The target is the vacuolar H+-transporting two-sector ATPase F subunit from Methanoplanus.

Target sequence: MKTAVIGGREVAAGFALAGVSCTKVCTEIWEAKSALKEFAHRNDIGVILIENNYAEDMQKEIESLMQVRDSYPLIIAIPSYADKKW

Starting minibinder sequence: GLKEIIKELRSFVKAIKKSDDIKKIKALKKELQAYVDKFLAALDDPEFVAEIFDGDDDDVVDFLKGALRNLMLYVDILASPNGKKFREVIDDD

Co-folded model of the target and the binder:
Amino acid sequence: MKTAVIGGREVAAGFALAGVSCTKVCTEIWEAKSALKEFAHRNDIGVILIENNYAEDMQKEIESLMQVRDSYPLIIAIPSYADKKW
Amino acid sequence: GLKEIIKELRSFVKAIKKSDDIKKIKALKKELQAYVDKFLAALDDPEFVAEIFDGDDDDVVDFLKGALRNLMLYVDILASPNGKKFREVIDDD
Repeated sequence: MKTAVIGGREVAAGFALAGVSCTKVCTEIWEAKSALKEFAHRNDIGVILIENNYAEDMQKEIESLMQVRDSYPLIIAIPSYADKKW
Repeated sequence: GLKEIIKELRSFVKAIKKSDDIKKIKALKKELQAYVDKFLAALDDPEFVAEIFDGDDDDVVDFLKGALRNLMLYVDILASPNGKKFREVIDDD
């Protein structure tokens, strides 16, 4: 199954460099919500990665999908690079 | 050029995705991190940048740096303890 990513321009580009083929570049929250619906209905996507700043504004949508789904797709919020610590 | 660098980056990611051995995954992540760090440092060299971008735009360089850092974020997810569940679900793209 494939990986999808929903996020800003740099997140989408970085994941595309890594070979992630299902990418949605978002500038507004409605774009992220639309992409989530689209990707969640595809049967060839097993993981949806959502940049945290979008995921925070669509928690109800994410939770609703996880409650009614059979564990797939996995929906994972990812930190923005600015939030990453080492 | 840039195309060869992208192929190399993707080769590392594919090897990580296919591995079942956490020791091998951690070693591959280290090698990839070293490669990305060298590329990031090279992007601070105007001669290198001019070579790969043909007369260059600072915005393009900053964008690529951001993209490279996010590539490592994806690799961190793949290599994490929770990444086993993730690697078990995904195929090669």

Every structure and binding effect described here is a computed prediction, and nothing has been measured.

Problem: Can you tell me whether binding gets worse or better with Asn82→Gln, in the binder's fifth helix?

Solution: Most likely neither, by prediction. Neither amide keeps steady contact with the target, so the extra carbon seems to change little. The starting design remains the running best.

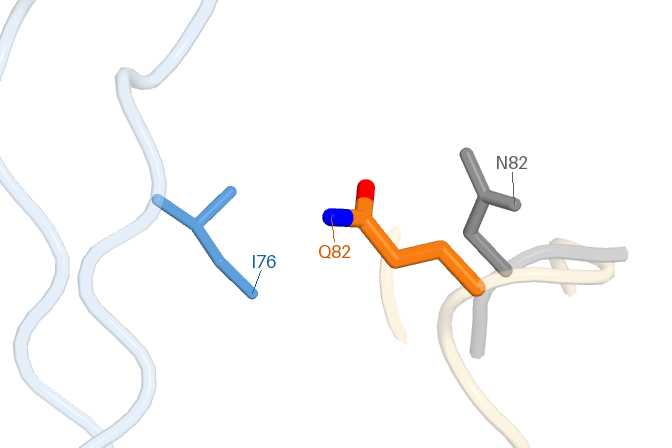
Asn82→Gln near target Ile76, with the old side chain gray, the new one orange and target residues blue. Each close-up shows one of several predicted models, with close polar atoms joined by dashes; the description keeps to bonds found in a majority of the models.

Problem: Do Arg10→Ile, Asn70→Met and Asp91→Tyr together favour binding or disfavour it?

Solution: They strongly disfavour it in the model, and are dropped. In the running best, Arg10 hydrogen-bonds to the backbone of target Ala16 and Leu17, Asn70 rests against target Glu10, Val11 and Phe15, and Asp91 hydrogen-bonds to target Met1. With all three polar residues made hydrophobic, no reliable complex emerges, and the blame cannot be divided.

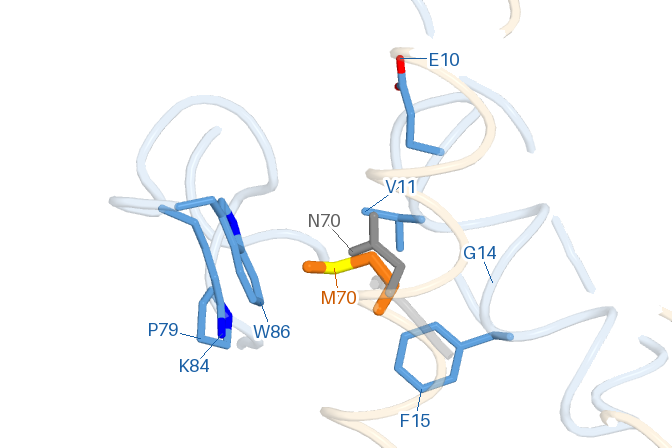
Asn70→Met, with target Glu10, Val11 and Phe15.

Problem: Is the variant with Arg10→Val, in the first helix, a stronger binder?

Solution: No, it is predicted to be far weaker, and Arg10 stays. Arginine reaches the backbone of target Ala16 and Leu17 and lies against Gly19, whereas the valine variant cannot be placed with confidence. Lost hydrogen bonds need not be the cause: a branched, greasy side chain may itself suit this spot poorly.

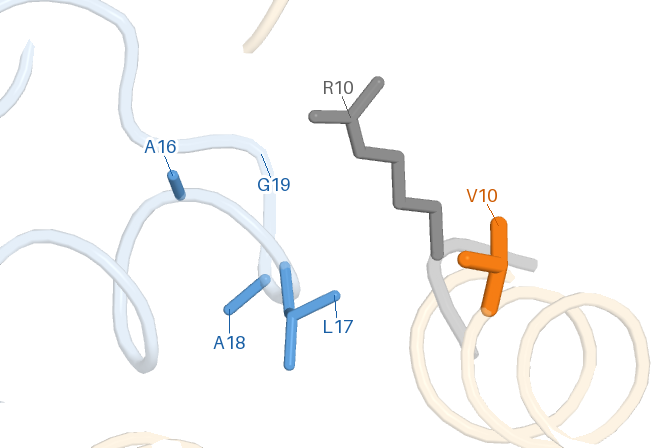
Arg10→Val, with target Ala16, Leu17, Ala18 and Gly19.

Problem: Weaker or stronger: the binder with Lys29→Gly, in its second helix?

Solution: Weaker, as computed, so Lys29 is kept. Neither residue steadily touches the target. Elsewhere, binder Asn70 loses target Phe15 while binder Phe86 gains target Ile76. Glycine may loosen the helix, but the contacts give no clear explanation.

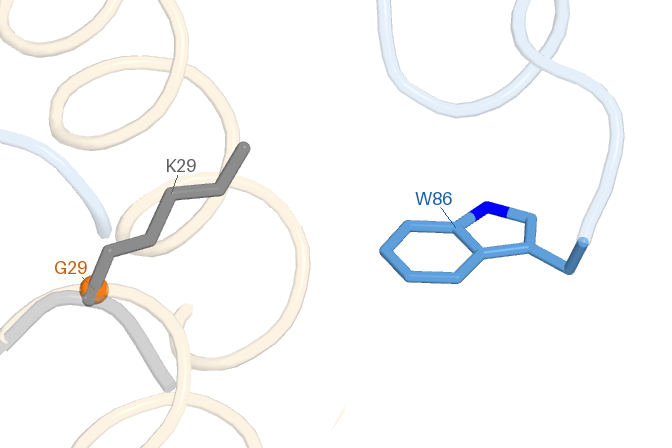
Lys29→Gly, with target Trp86.

Problem: Hypothetically, would Phe63→His, Gly66→Asp, Arg69→Val and Asp76→Pro, all in the fourth helix, make binding worse or better?

Solution: Far worse, the model suggests; it finds no convincing bound arrangement, and the set is discarded. Binder Phe63 normally covers target Arg9, Glu10 and Ala13, and binder Arg69 leans on target Tyr81. The new Asp66 could repel target Glu10, which glycine only grazes, and proline could kink the helix. No single cause is isolated.

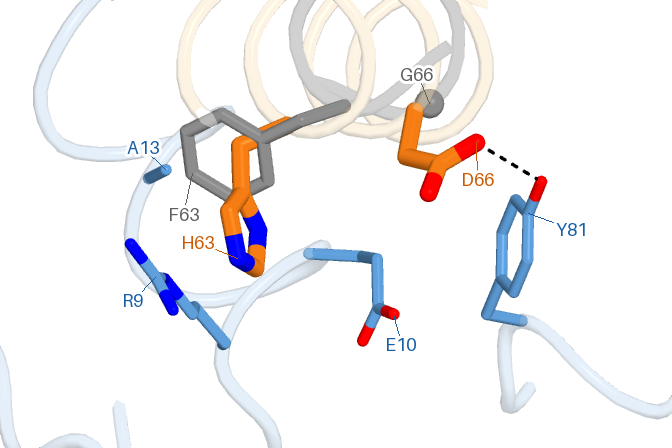
Phe63→His and Gly66→Asp, with target Arg9, Glu10 and Ala13.

Problem: What is the expected affinity change with Leu71→Ala, in the fourth helix, plus Asn82→Gln?

Solution: A predicted increase, making this the running best. Leu71 touches target Gly14, Leu17 and Ala18, while alanine keeps only Gly14. Binder Leu9 now meets Leu17 and Ala18 instead, and binder Arg69 reaches target Trp86. Gln82 just brushes target Ile76 and is neutral alone, so alanine is the likelier cause, perhaps by letting the binder settle closer to the target helix.

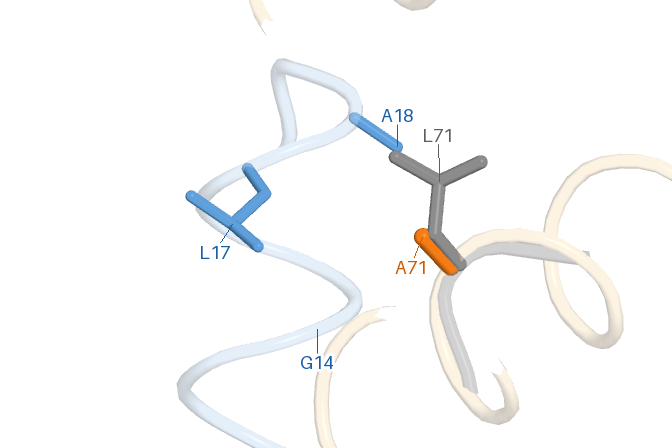
Leu71→Ala, with target Gly14, Leu17 and Ala18.

Problem: Does binding get worse or better with Ile6→Glu, Val89→Lys and Asp91→Asn?

Solution: Most likely neither, according to the model, so the running best stands. Glu6 touches target Leu17 as isoleucine does. Lys89 keeps target Gly46 and Val47, gives up Met1 and Tyr72, and hydrogen-bonds to the backbone of Ser71. Asn91 loses a backbone bond to target Met1. These positions may be tolerant, or the effects may cancel.

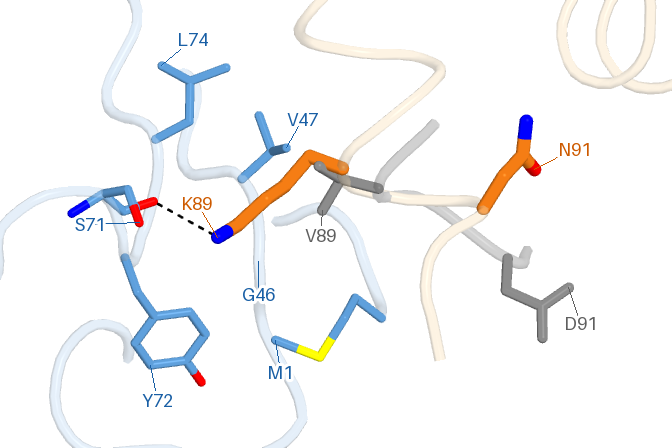
Val89→Lys and Asp91→Asn, with target Met1, Gly46, Val47 and Ser71.

Problem: Does pairing Arg10→Gly with Phe86→Leu, in the fifth helix, favour binding or disfavour it?

Solution: Neither, it seems from the prediction, and the pair is not adopted. Glycine gives up the hydrogen bonds to target Ala16 and Leu17. Leucine keeps only Val47 of phenylalanine's target partners Thr3, Val47 and Leu49. Arginine's bonds therefore look dispensable in this design, suggesting that valine's trouble lies in what it adds.

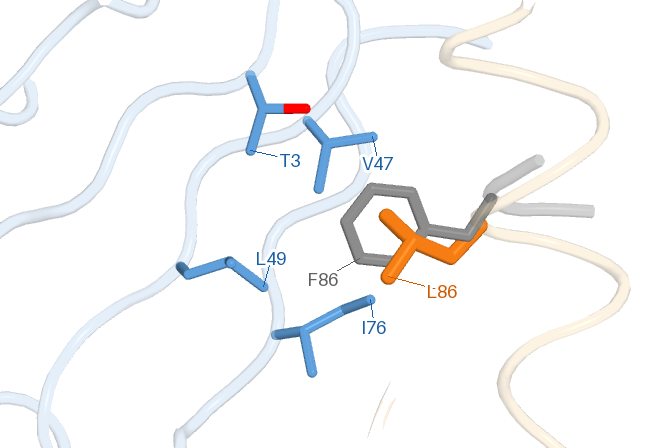
Phe86→Leu, with target Thr3, Val47 and Leu49.

Problem: Is the variant with Arg10→Tyr and Ala67→Pro a stronger binder?

Solution: No, it is computed to be much weaker, with no dependable complex, and is set aside. A bulky ring replaces the arginine beside target Ala16 and Leu17. Proline, which lacks the backbone hydrogen a helix needs, replaces the fourth-helix alanine that sits against target Ala13. Either could be responsible.

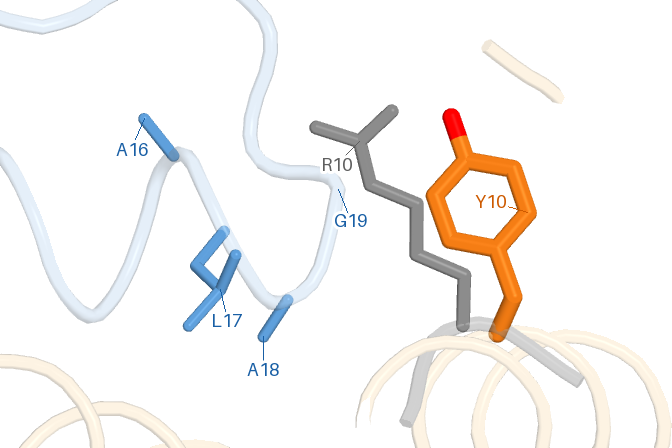
Arg10→Tyr, with target Ala16, Leu17, Ala18 and Gly19.

Problem: Weaker or stronger: the binder with Leu73→Val, in the fourth helix?

Solution: Stronger, by prediction, and it becomes the running best. Leucine touches only target Pro79, whereas valine nestles among Phe15, Pro79 and Tyr81. Binder Asn70 trades its Phe15 contact for a hydrogen bond to the Tyr81 backbone, though binder Arg69 loses target Trp86. The shorter side chain probably lets this target loop draw closer.

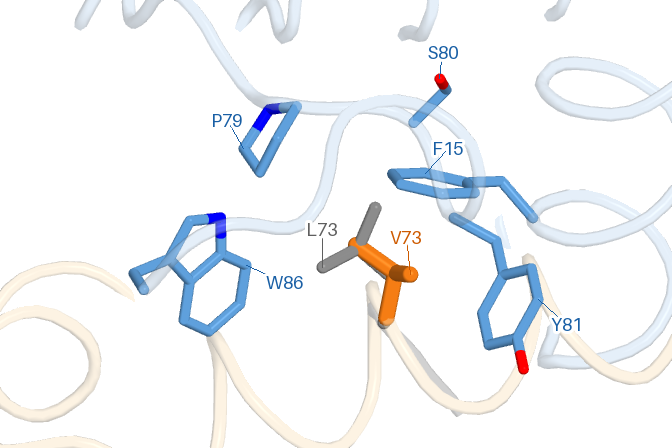
Leu73→Val, with target Phe15, Pro79 and Tyr81.

Problem: Hypothetically, would Arg10→Ile, Leu68→Ala, Tyr74→Phe and Phe86→Leu make binding worse or better?

Solution: Much worse in the model, so none is kept. Ile10 loses arginine's hydrogen bonds and only skims target Leu17, while Ala68 loses a faint contact there. Phe74 retains tyrosine's target partners Phe15, Ala18, Val20 and Leu49, and Leu86 shifts from target Leu49 to Val47. Binder Asp91 also lets go of target Met1. Ile10 is a suspect because it resembles valine, but it is not tested alone.

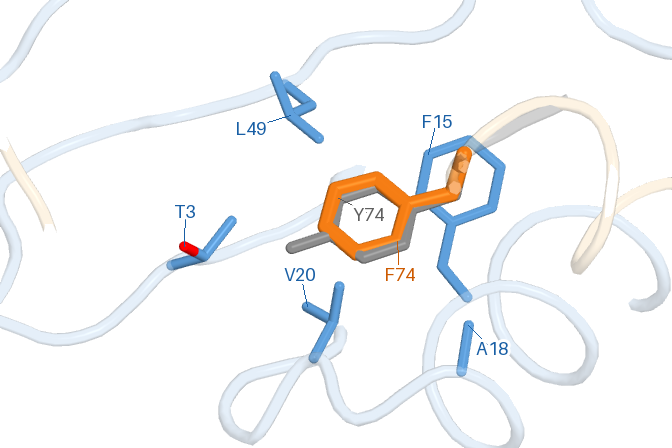
Tyr74→Phe, with target Phe15, Ala18, Val20 and Leu49.

Problem: What is the expected affinity change with Ile90→Ser, in the fifth helix?

Solution: A computed increase, and Ser90 joins the running best. Isoleucine only grazes target Met1, Thr3 and Val47, and serine only grazes Met1 and Lys2. Binder Val73 even loses target Phe15. The contacts do not explain the gain, though a small polar residue may suit this loosely packed spot.

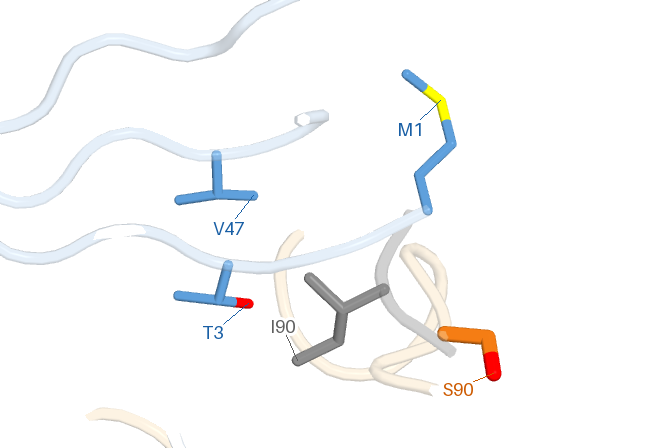
Ile90→Ser, with target Met1, Thr3 and Val47.

Problem: Can you tell me whether binding gets worse or better with Arg10→Phe and Asn70→Leu?

Solution: Far worse, most likely: the model yields no trustworthy complex, and both are dropped. Asn70 sits against target Glu10 and Val11 and hydrogen-bonds to the Tyr81 backbone, which leucine's side chain cannot do. Position 10 again receives a hydrophobic residue, however, so the cost of losing asparagine is uncertain.

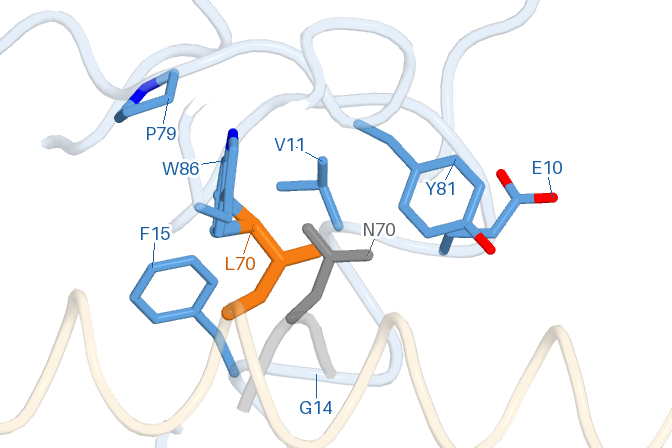
Asn70→Leu, with target Glu10, Val11 and Tyr81.

Problem: Do Ile77→Leu, Phe86→Ile and Val89→Ile favour binding or disfavour it?

Solution: They favour it, by prediction, and all three enter the running best. Leu77 moves from target Ile78 to Leu49. Ile86 keeps only Ile76 of phenylalanine's target partners Val47, Leu49 and Ile76. Ile89 holds target Gly46 and Val47, swaps Tyr72 for Leu74, and adds a backbone hydrogen bond to Met1. Together they may fit the target's hydrophobic strands more snugly.

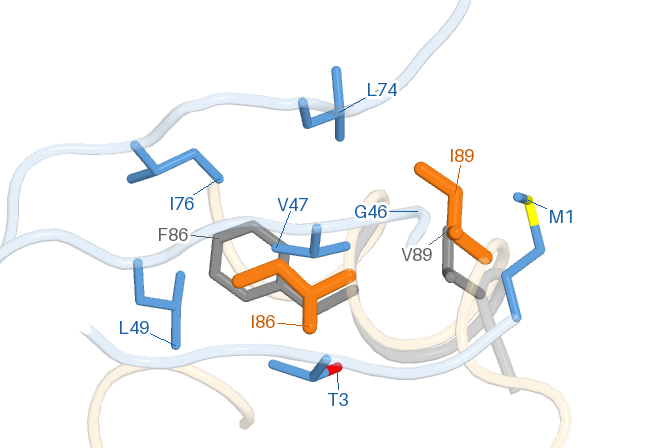
Val89→Ile and Phe86→Ile, with target Met1, Val47, Leu74 and Ile76.

Problem: Is the variant with Ile6→Phe, Arg69→Leu and Leu77→Ile a stronger binder?

Solution: No, it is predicted to bind about as well, and the running best is unchanged. Phe6 still meets target Leu17, Leu69 still meets target Tyr81, and Ile77 returns from target Leu49 to Ile78. Each position keeps a nonpolar contact, which may explain the tolerance.

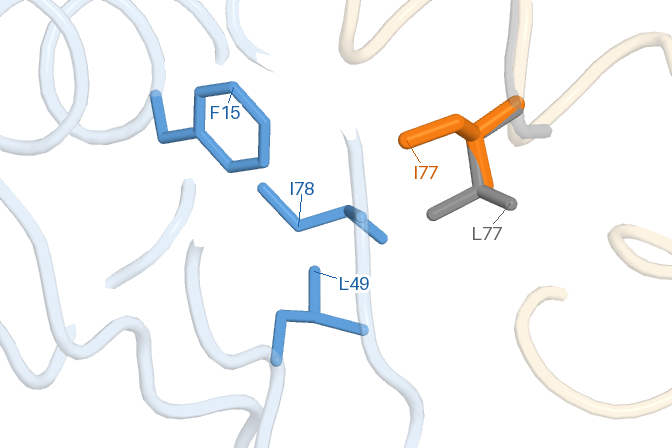
Leu77→Ile, with target Phe15, Leu49 and Ile78.

Problem: Weaker or stronger: the binder with Val13→Thr, Leu64→Thr, Ala71→Tyr and Ser90→Lys?

Solution: Much weaker, as modelled, and the set is rejected. Thr13 brushes target Ala18 as valine does, Thr64 loses a light touch on target Leu17, and Lys90 gains a backbone bond to target Met1. Tyr71 spreads beyond target Gly14 to Leu17 and Ala18, while binder Leu9, Arg10 and Val73 each lose a contact. The ring may wedge the helices apart, although the threonines could also weaken the binder's packing.

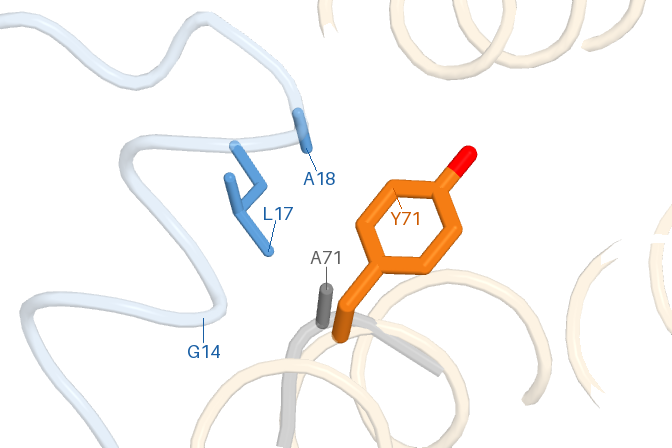
Ala71→Tyr, with target Gly14, Leu17 and Ala18.

Problem: Hypothetically, would Leu32→Phe, Phe39→Leu, Gly55→Ser and Asp91→Ala make binding worse or better?

Solution: Better, the model says, and all four pass into the running best. Positions 32 and 39, in the second helix, and 55, in a loop, have no steady target contact before or after. Ala91 gives up aspartate's bonds to target Met1. Binder Val13, Met72 and Val73 gain target Ala18, Trp86 and Pro79 respectively, while binder Leu9 loses its hold. The benefit may be indirect, through the binder's own packing.

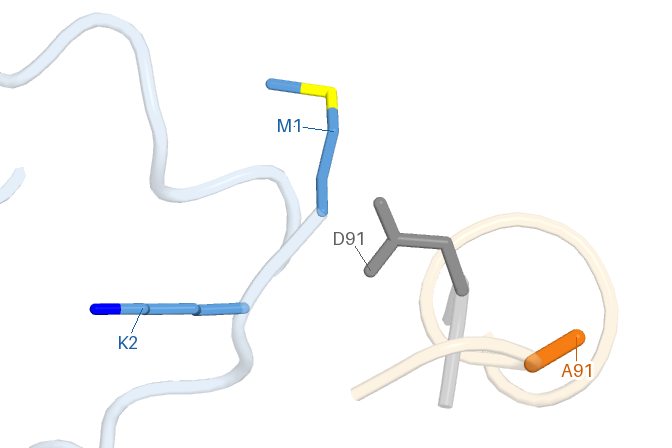
Asp91→Ala, with target Met1 and Lys2.

Problem: What is the expected affinity change with Val73→Leu?

Solution: A predicted decrease, so valine stays. Valine touches target Phe15, Pro79, Tyr81, Lys84 and Trp86, whereas leucine reaches only Pro79, Ser80 and Tyr81. Binder Asn70 loses its hydrogen bond to Tyr81, and binder Asp76 loses Lys84. This mirrors the earlier swap, suggesting that leucine holds the target loop away.

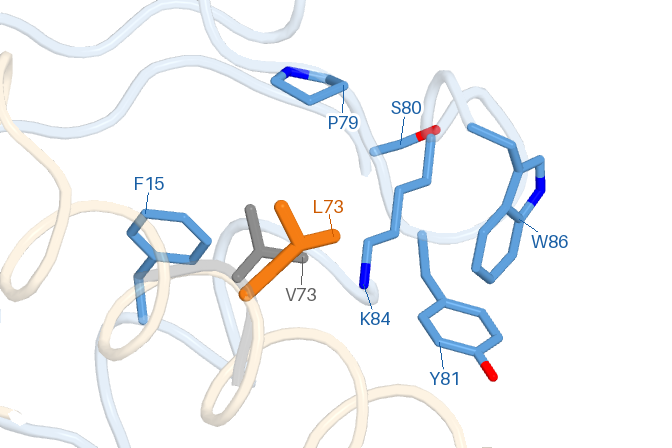
Val73→Leu, with target Phe15, Pro79, Tyr81, Lys84 and Trp86.

The overall best is the variant that adds Leu32→Phe, Phe39→Leu, Gly55→Ser and Asp91→Ala to the mutations already kept. It has a confidently modelled interface and is predicted to bind far better than the start.

Final sequence: GLKEIIKELRSFVKAIKKSDDIKKIKALKKEFQAYVDKLLAALDDPEFVAEIFDSDDDDVVDFLKGALRNAMVYVDLLASPQGKKIREISADD

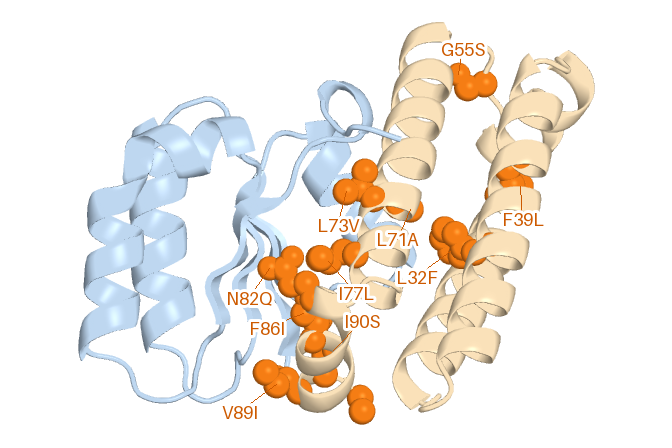
The final complex, with the target pale blue, the binder pale orange and side chains that differ from the start as orange spheres.

The predictions favour a binder whose fourth helix fits closely against the target. Phe63 and Ala67 cover target Ala13, a small Ala71 faces target Gly14, and Tyr74 lies across target Phe15, Ala18, Val20 and Leu49. At the target's Pro79 to Trp86 stretch, the preference is for compact Val73, flanked by Asn70, which hydrogen-bonds to the Tyr81 backbone, and Asp76, which forms a salt bridge with Lys84. Aliphatic side chains at binder positions 77, 86 and 89 suit the target's hydrophobic strands, and serine is preferred to isoleucine at 90.

Arginine at binder position 10 bonds to the target backbone at Ala16 and Leu17, and although glycine appears tolerable there, every variant with a branched or aromatic replacement is predicted to fare far worse. The predictions also argue against leucine at 73 and glycine at 29, and, less certainly because these come only in combinations, against bulk at 71, hydrophobic residues at 70 and proline in the fourth helix.